# Substitution by Substitution: A Minibinder for a YbjN Domain-Containing Protein

The target is a YbjN domain-containing protein from *Aureispira*, and the binder is a 94-residue minibinder.

Target sequence: MPILESHRQLINDAILSLGIKPDICQQKENPNLWKLHRGTAQVIIVVQESTNHLEDKVSTISMMSPILQIPTDFEKTKELYDFILDANHKLITESFSVSNQWLLLNSSYYLDDMRRQEIIQMLDALSFHAQSFIRIIGEEFGINQETK

Starting binder, the first parent sequence: MSIIEELKEALAKSENIGFKLNHIYNALIEATKEERKEIRKIRKEVIEEASEEEKKLLRDNNYIDEDDKPIKNPEKQDGFYADGYKYKDIEKDE

Here is the predicted structure of the unmutated complex.
């Protein structure tokens, strides 16, 4: 099932209720993509079509927040990965992943039956934890991220 | 409808004080220098009229400091804001 305008409008309604104009966040070249911030955390929202394990077409919403870029040849890589695996065990709706040397915090759900309030809760929980982990991991592992 | 009128309508519909501060913050992004003066006045009024429970929420989420003054750098707030925002350009004319 292709992403419907009603799906995009649901995301837009959630963003608007948080006090942000969604057209500022929504990307011109990809209307299924939004970028916003909470404190130090960037949040990227993507809606997309997927196929489930039963071969049904489904719509999904994914949110991700970059936490830090893992330094090349980082001496404490094992300790970092042990930390994030332990955190993944304890987190309720979020999980860490690594992509292209970026440590990311992610959350994904099926979109078709979501309401505005659930999207707001998803965004709130992800961004809250992302801010916390940016601080905690930076301090714990001595990883200095240069800001742009 | 003007940015001020849009903001007032959004504030009337908003369900919590933190979301009201987000609306104010993001209205400042699009406002002219003249409009920002009035939006800052609205921000002051919203903060002053907040209950003590609401002020505690604002402090706990870094919307306001210990003197109930707004925290202006969005990277230091626990509120939401649009990507690419440059707070120094917006607050420099206060």
């Amino acid at each position: 099932m292709p992403i419907l305008e009603s799906h995009r409008q649901l995301i837009n309604d959630a963003i608007l209720s948080l006090g942000i104009k969604p057209d500022i966040c929504q990307q011109k070249e990809n209307p299924n993509l939004w970028k916003l911030h909470r404190g130090t955390a960037q949040v990227i929202i993507v809606v997309q079509e997927s196929t489930n394990h039963l071969e049904d077409k489904v719509s999904t919403i994914s949110m991700m927040s970059p936490i830090l870029q893992i330094p090349t040849d980082f001496e404490k890589t094992k300790e970092l990965y042990d930390f994030i695996l332990d955190a993944n065990h304890k987190l309720i709706t979020e999980s860490f992943s690594v992509s292209n040397q970026w440590l990311l915090l992610n959350s994904s759900y099926y979109l078709d039956d979501m309401r505005r309030q659930e999207i707001i809760q998803m965004l709130d929980a992800l961004s809250f934890h992302a801010q916390s982990f940016i601080r905690i991991i930076g301090e714990e592992f001595g990883i200095n991220q240069e800001t742009k | 409808m003007s940015i001020i009128e849009e903001l007032k309508e959004a504030l009337a519909k908003s369900e919590n004080i933190g979301f009201k501060l987000n609306h104010i913050y993001n209205a400042l992004i699009e406002a002219t220098k003249e409009e920002r003066k009035e939006i800052r006045k609205i921000r002051k009024e919203v903060i002053e009229e907040a209950s003590e429970e609401e002020k505690k929420l604002l402090r706990d989420n870094n919307y306001i400091d210990e003197d109930d003054k707004p925290i202006k750098n969005p990277e230091k707030q626990d509120g939401f804001y649009a990507d690419g925002y440059k707070y120094k350009d917006i607050e420099k004319d206060e």

Every structure and binding effect described here was computed; nothing was measured in a laboratory.

## 1. H23Q + Y81N

This candidate changed H23, on the binder's second helix, to Q, and Y81, on its strand, to N. The pair was predicted to be strongly deleterious, so the parent sequence stayed. H23 had packed on the target's G19. Y81 had packed on the target's H37, R38 and G39, and its side chain had hydrogen-bonded to the backbone of G39. The model no longer gave a reliable placement for either new residue. Losing the aromatic ring of Y81 may have mattered, but the two effects cannot be separated.

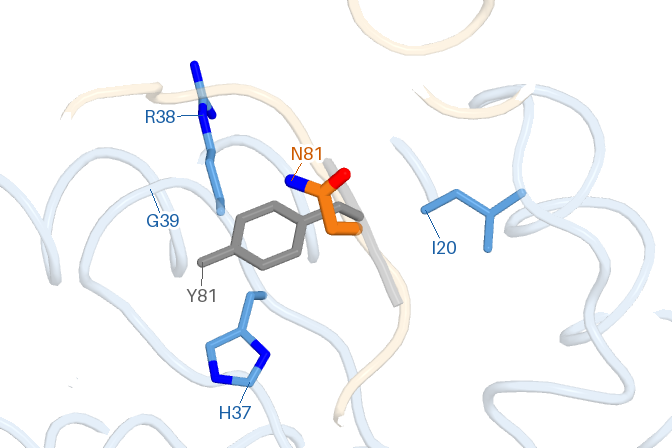
Close-up of Y81N, with the old side chain in gray, the new one in orange and the target's I20, H37, R38 and G39 in blue. These views use one predicted model apiece and draw its polar contacts as dashes; only those that persist from model to model count as bonds in the text.

## 2. D78N

Here D78, in the loop just before the binder's strand, became N. The calculation favored this substitution by a wide margin, and it was carried into the new parent sequence. D78 had formed a salt bridge with the target's R38, along with a hydrogen bond from its own backbone. N78 kept the backbone bond but gave up the salt bridge. Small shifts in packing nearby do not account for so large a gain, so the contacts leave it unexplained.

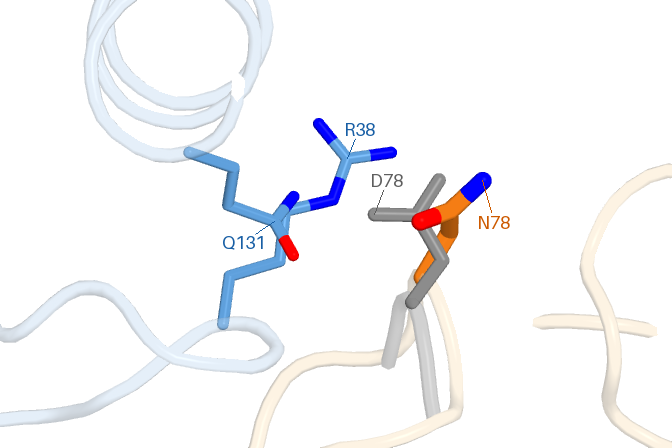
Close-up of D78N beside the target's R38 and Q131.

## 3. E6Q

E6, on the binder's first helix, was replaced by Q. The substitution was predicted to be neutral, and the parent sequence was kept. E6 had made a salt bridge with the target's K21; Q6 made a hydrogen bond to the same lysine. The uncharged amide probably replaced the lost charge pairing well enough at this position.

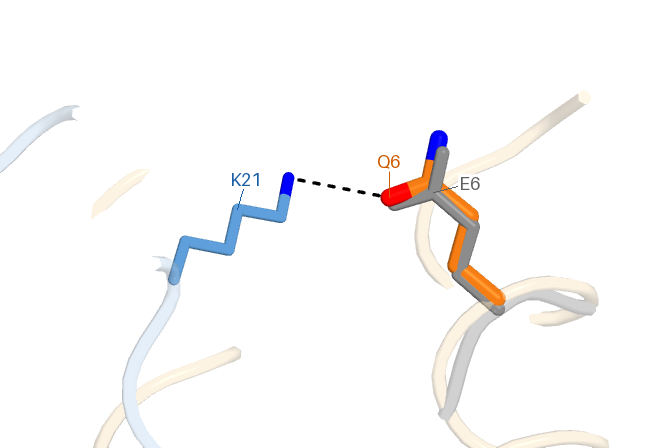
Close-up of E6Q beside the target's K21.

## 4. E75M + A82Q

Two substitutions were combined: E75M in the loop before the strand, and A82Q on the strand itself. Together they ranked far worse, and neither was carried forward. E75 had only grazed the target's G39, T40 and T147, while A82 had sat lightly against I20, I24 and H37. Neither new side chain could be placed dependably. The longer, polar Q82 may have suited the space beside I20 and I24 poorly, though E75M could also have contributed.

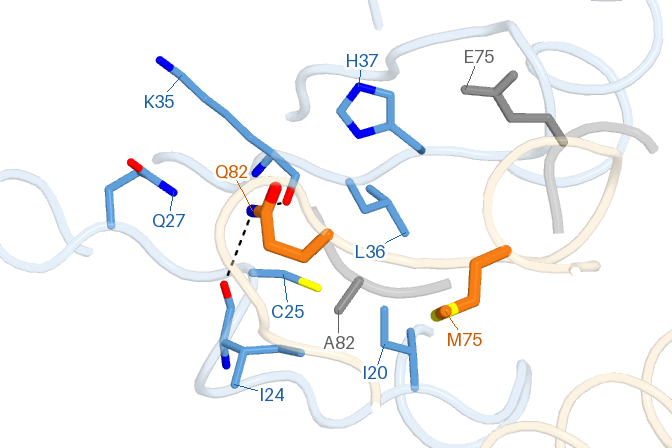
Close-up of A82Q and E75M near the target's I20, I24, K35 and H37.

## 5. Y81F

This candidate replaced Y81 with F, which removes one hydroxyl and keeps the ring. It was predicted to be severely harmful, and the parent sequence remained in place. Y81 had packed on the target's H37, R38 and G39, and its side chain had bonded to the backbone of G39. F81 had no trustworthy position in the model. Since F cannot make that side-chain hydrogen bond, the hydroxyl was probably important.

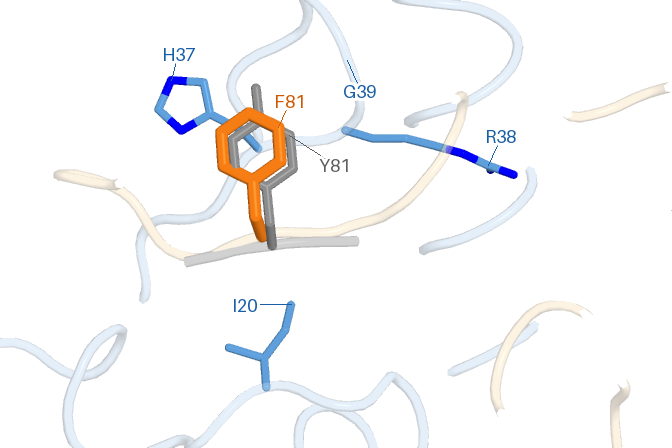
Close-up of Y81F near the target's I20, H37, R38 and G39.

## 6. N78Q

N78, the loop residue introduced earlier, became Q, which has the same amide on a longer side chain. The modelled interaction became far weaker, so N78 was retained. In the parent sequence, the backbone of N78 had hydrogen-bonded to the target's R38; the model could not position Q78 with any certainty. As the chemical group is unchanged, the extra length is the likeliest problem.

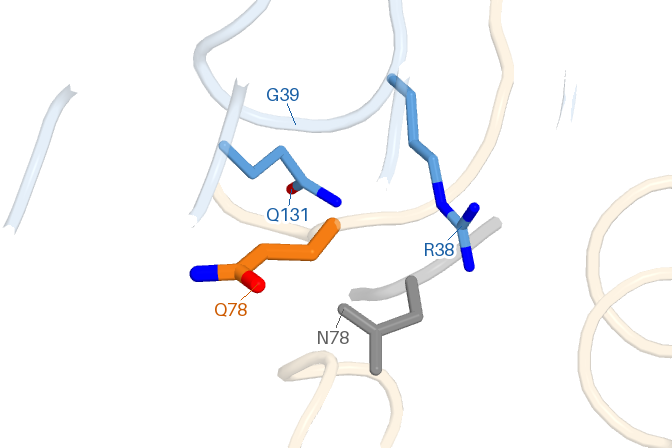
Close-up of N78Q near the target's R38, G39 and Q131.

## 7. F80L

On the binder's strand, F80 was changed to L. The calculation strongly disfavored it, and the parent sequence was unchanged. F80 had packed on the target's L18, L36, R38 and L123, whereas L80 reached only L18 and R38. New contacts from Q77 and A82 did not make up the difference. The smaller, non-aromatic side chain probably covered too little of this greasy surface.

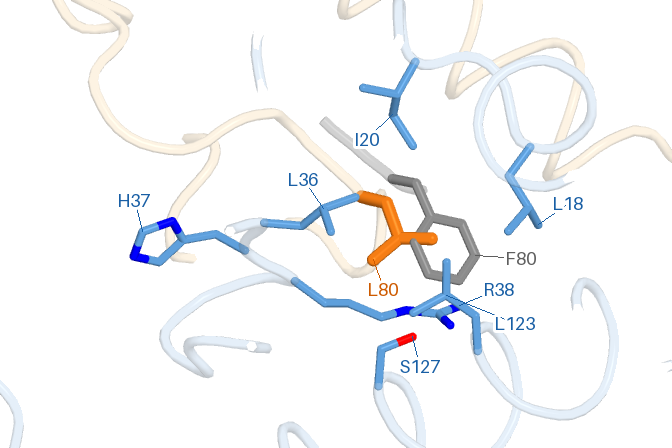
Close-up of F80L among the target's L18, L36, R38 and L123.

## 8. F19A

F19, on the binder's second helix, was cut back to A. This candidate ranked better and became the new parent sequence. F19 had packed on the target's L18 and I120, while A19 made only glancing contact with S17, L18 and G19. Meanwhile, the binder's N22 and H23 gained contacts with G19, and F80 gained packing on I20. These neighbors may have compensated for the lost ring.

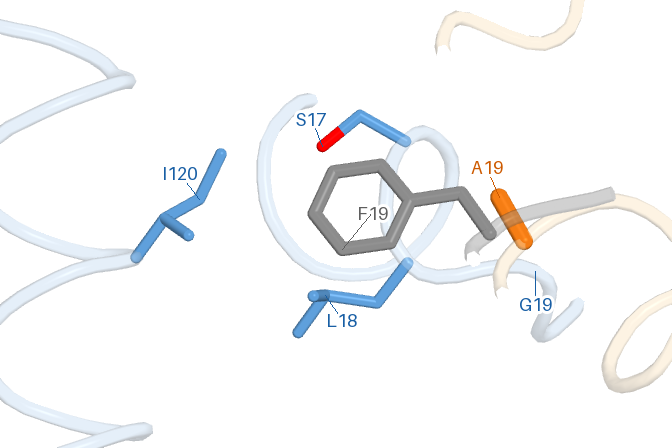
Close-up of F19A near the target's S17, L18, G19 and I120.

## 9. H23F + Q77F

H23F, on the second helix, was paired with Q77F, in the loop before the strand. The pair was predicted to be harmless but no improvement, so the parent sequence stayed. F23 kept the backbone pairing with the target's G19 and added packing on L16 and I20. F77, like Q77, made little contact. Elsewhere, the binder's N26 lost its hydrogen bond to the backbone of G19, which may have offset the added packing.

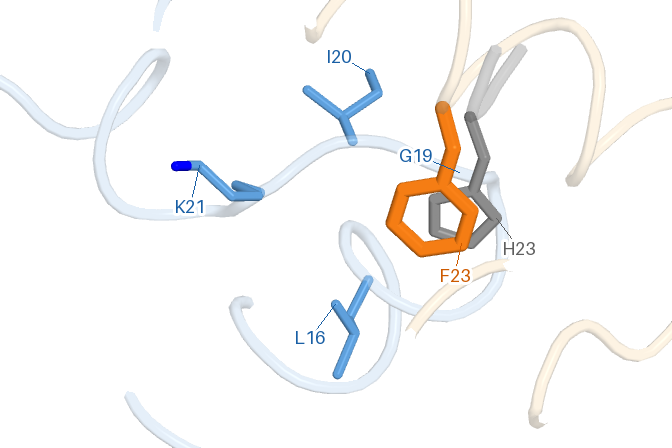
Close-up of H23F near the target's L16, G19, I20 and K21.

## 10. A19S

A19 became S, a small polar residue. The candidate ranked worse, and A19 was kept. A19 had barely met the target's S17, L18 and G19, whereas the side chain of S19 hydrogen-bonded to the backbone of S17. An added bond should help if anything, so the contacts do not explain this result.

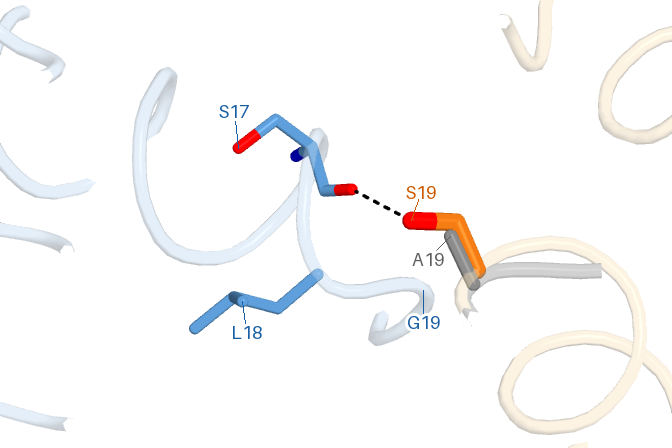
Close-up of A19S near the target's S17, L18 and G19.

## 11. S14A + F80W

S14A, in a loop, was joined by F80W, on the strand. The modelled interaction got stronger, and both substitutions entered the new parent sequence. Position 14 had no lasting contact with the target before or after. W80 kept all the packing of F80, on the target's L18, I20, L36, R38 and L123, and extended it to H37, V43 and S127. The larger aromatic surface is a plausible source of the gain, although S14A was not tested alone.

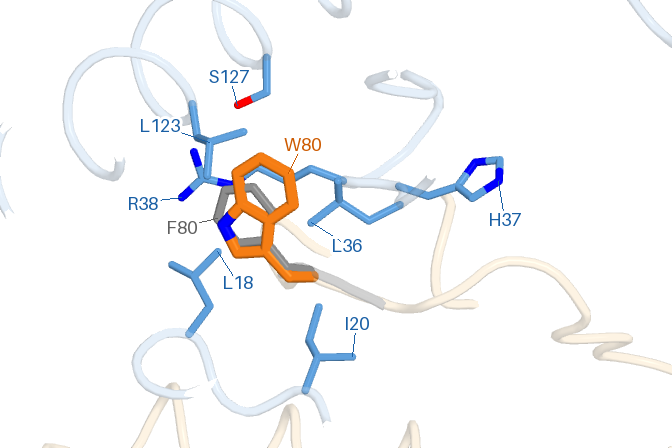
Close-up of F80W among the target's L18, L36, H37, R38, L123 and S127.

## 12. H23F + W80L

This candidate combined H23F on the helix with W80L on the strand. It was predicted to be profoundly harmful, and the parent sequence was retained. F23 packed on the target's L16 and G19, but L80 kept only L123 out of the eight residues W80 had touched. The lost aromatic packing is the likelier cause, since H23F had appeared in a neutral pair before, but this candidate does not isolate it.

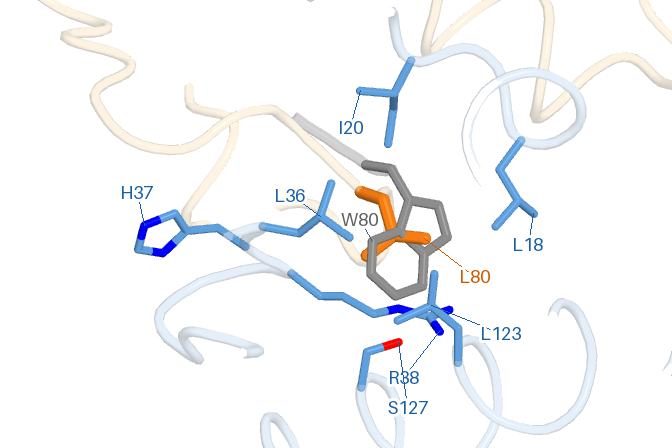
Close-up of W80L among the target's L18, I20, L36, R38 and L123.

## 13. N26D

N26, on the second helix, became D, similar in size but negatively charged. The substitution ranked far worse and was dropped. N26 had packed on the target's I20, and D26 found no dependable place in the model. A charge beside this hydrophobic residue may have been poorly tolerated.

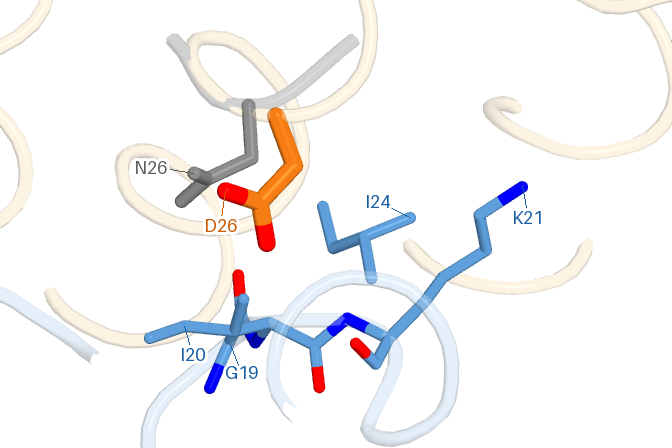
Close-up of N26D, laid onto the earlier design's pose, near the target's G19, I20, K21 and I24.

## 14. A19R + E30V

Both substitutions, A19R and E30V, fell on the second helix. Together they were predicted to be beneficial and became part of the new parent sequence. The side chain of R19 hydrogen-bonded to the backbone of the target's S17 and packed on L18. E30 had formed a salt bridge with K21; V30 instead packed on I24. The added nonpolar contacts may have outweighed the lost charge pairing, but the credit cannot be divided.

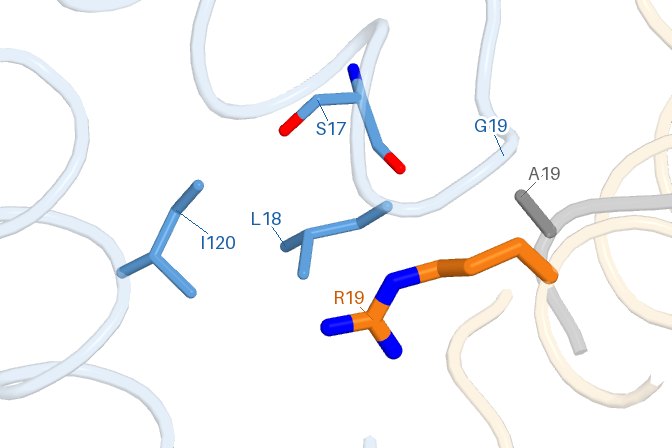
Close-up of A19R near the target's S17, L18, G19 and I120.

## 15. R19H + N78Q

R19H, on the second helix, was combined with N78Q, in the loop. The pair was heavily disfavored by the calculation, leaving the parent sequence as it was. H19 kept the contacts of R19 with the target's S17 and L18. Q78 kept its backbone bond to R38 and its side-chain bond to Q131, but lost the side-chain bond to R38. The longer Q78 is the likelier culprit, as N78Q had also fared badly alone.

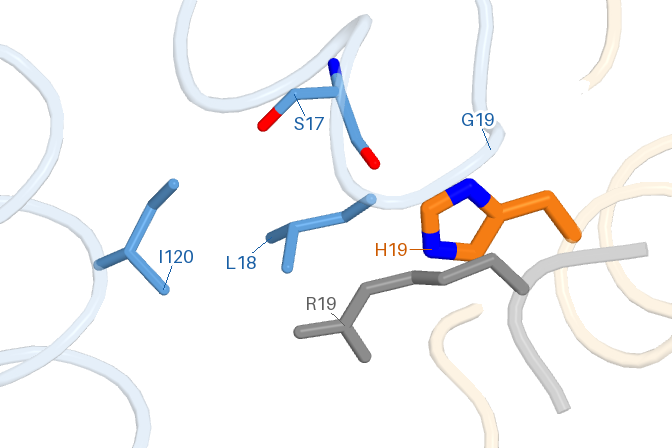
Close-up of R19H near the target's S17, L18, G19 and I120.

## The overall best

The best design was the parent sequence carrying S14A, F19R, E30V, D78N and F80W, predicted to bind far better than the starting binder.

Final binder: MSIIEELKEALAKAENIGRKLNHIYNALIVATKEERKEIRKIRKEVIEEASEEEKKLLRDNNYIDEDDKPIKNPEKQNGWYADGYKYKDIEKDE

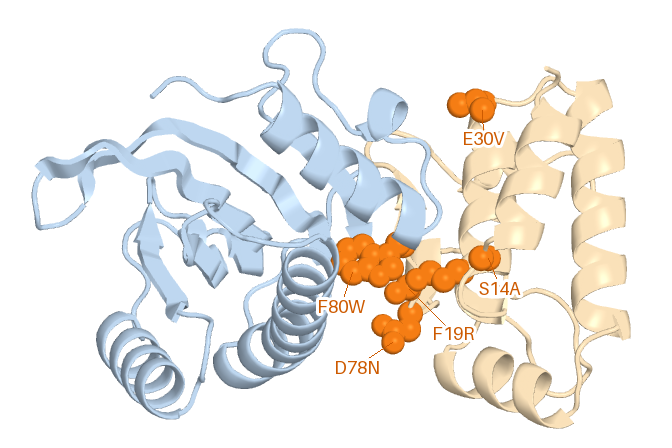
The whole final complex, with the target in pale blue, the binder in pale orange and the changed side chains as orange spheres.

## What this target wants from a binder

The predictions favor a large aromatic at binder position 80, against the target's L18, L36, R38 and L123. W did best, though it arrived with S14A, and L fared badly both alone and in a pair. At position 81 they favor Y, whose hydroxyl reaches the backbone of G39; F failed alone, and N failed alongside H23Q.

Position 78 favors N. D was much poorer, and the longer Q failed alone and in combination. Position 26 also favors N over the charged D, near the target's G19 and I20.

Other positions are less settled. At 19, A beat both F and S, and R did well only together with E30V, so a nonpolar residue at 30, facing I24, is promising but unproven. At position 6, E and Q were equivalent partners for K21. At 82, small A is the safer choice, since Q was tried only with E75M. At 23, F was tolerated alongside Q77F, while Q was tested only in a failed pair.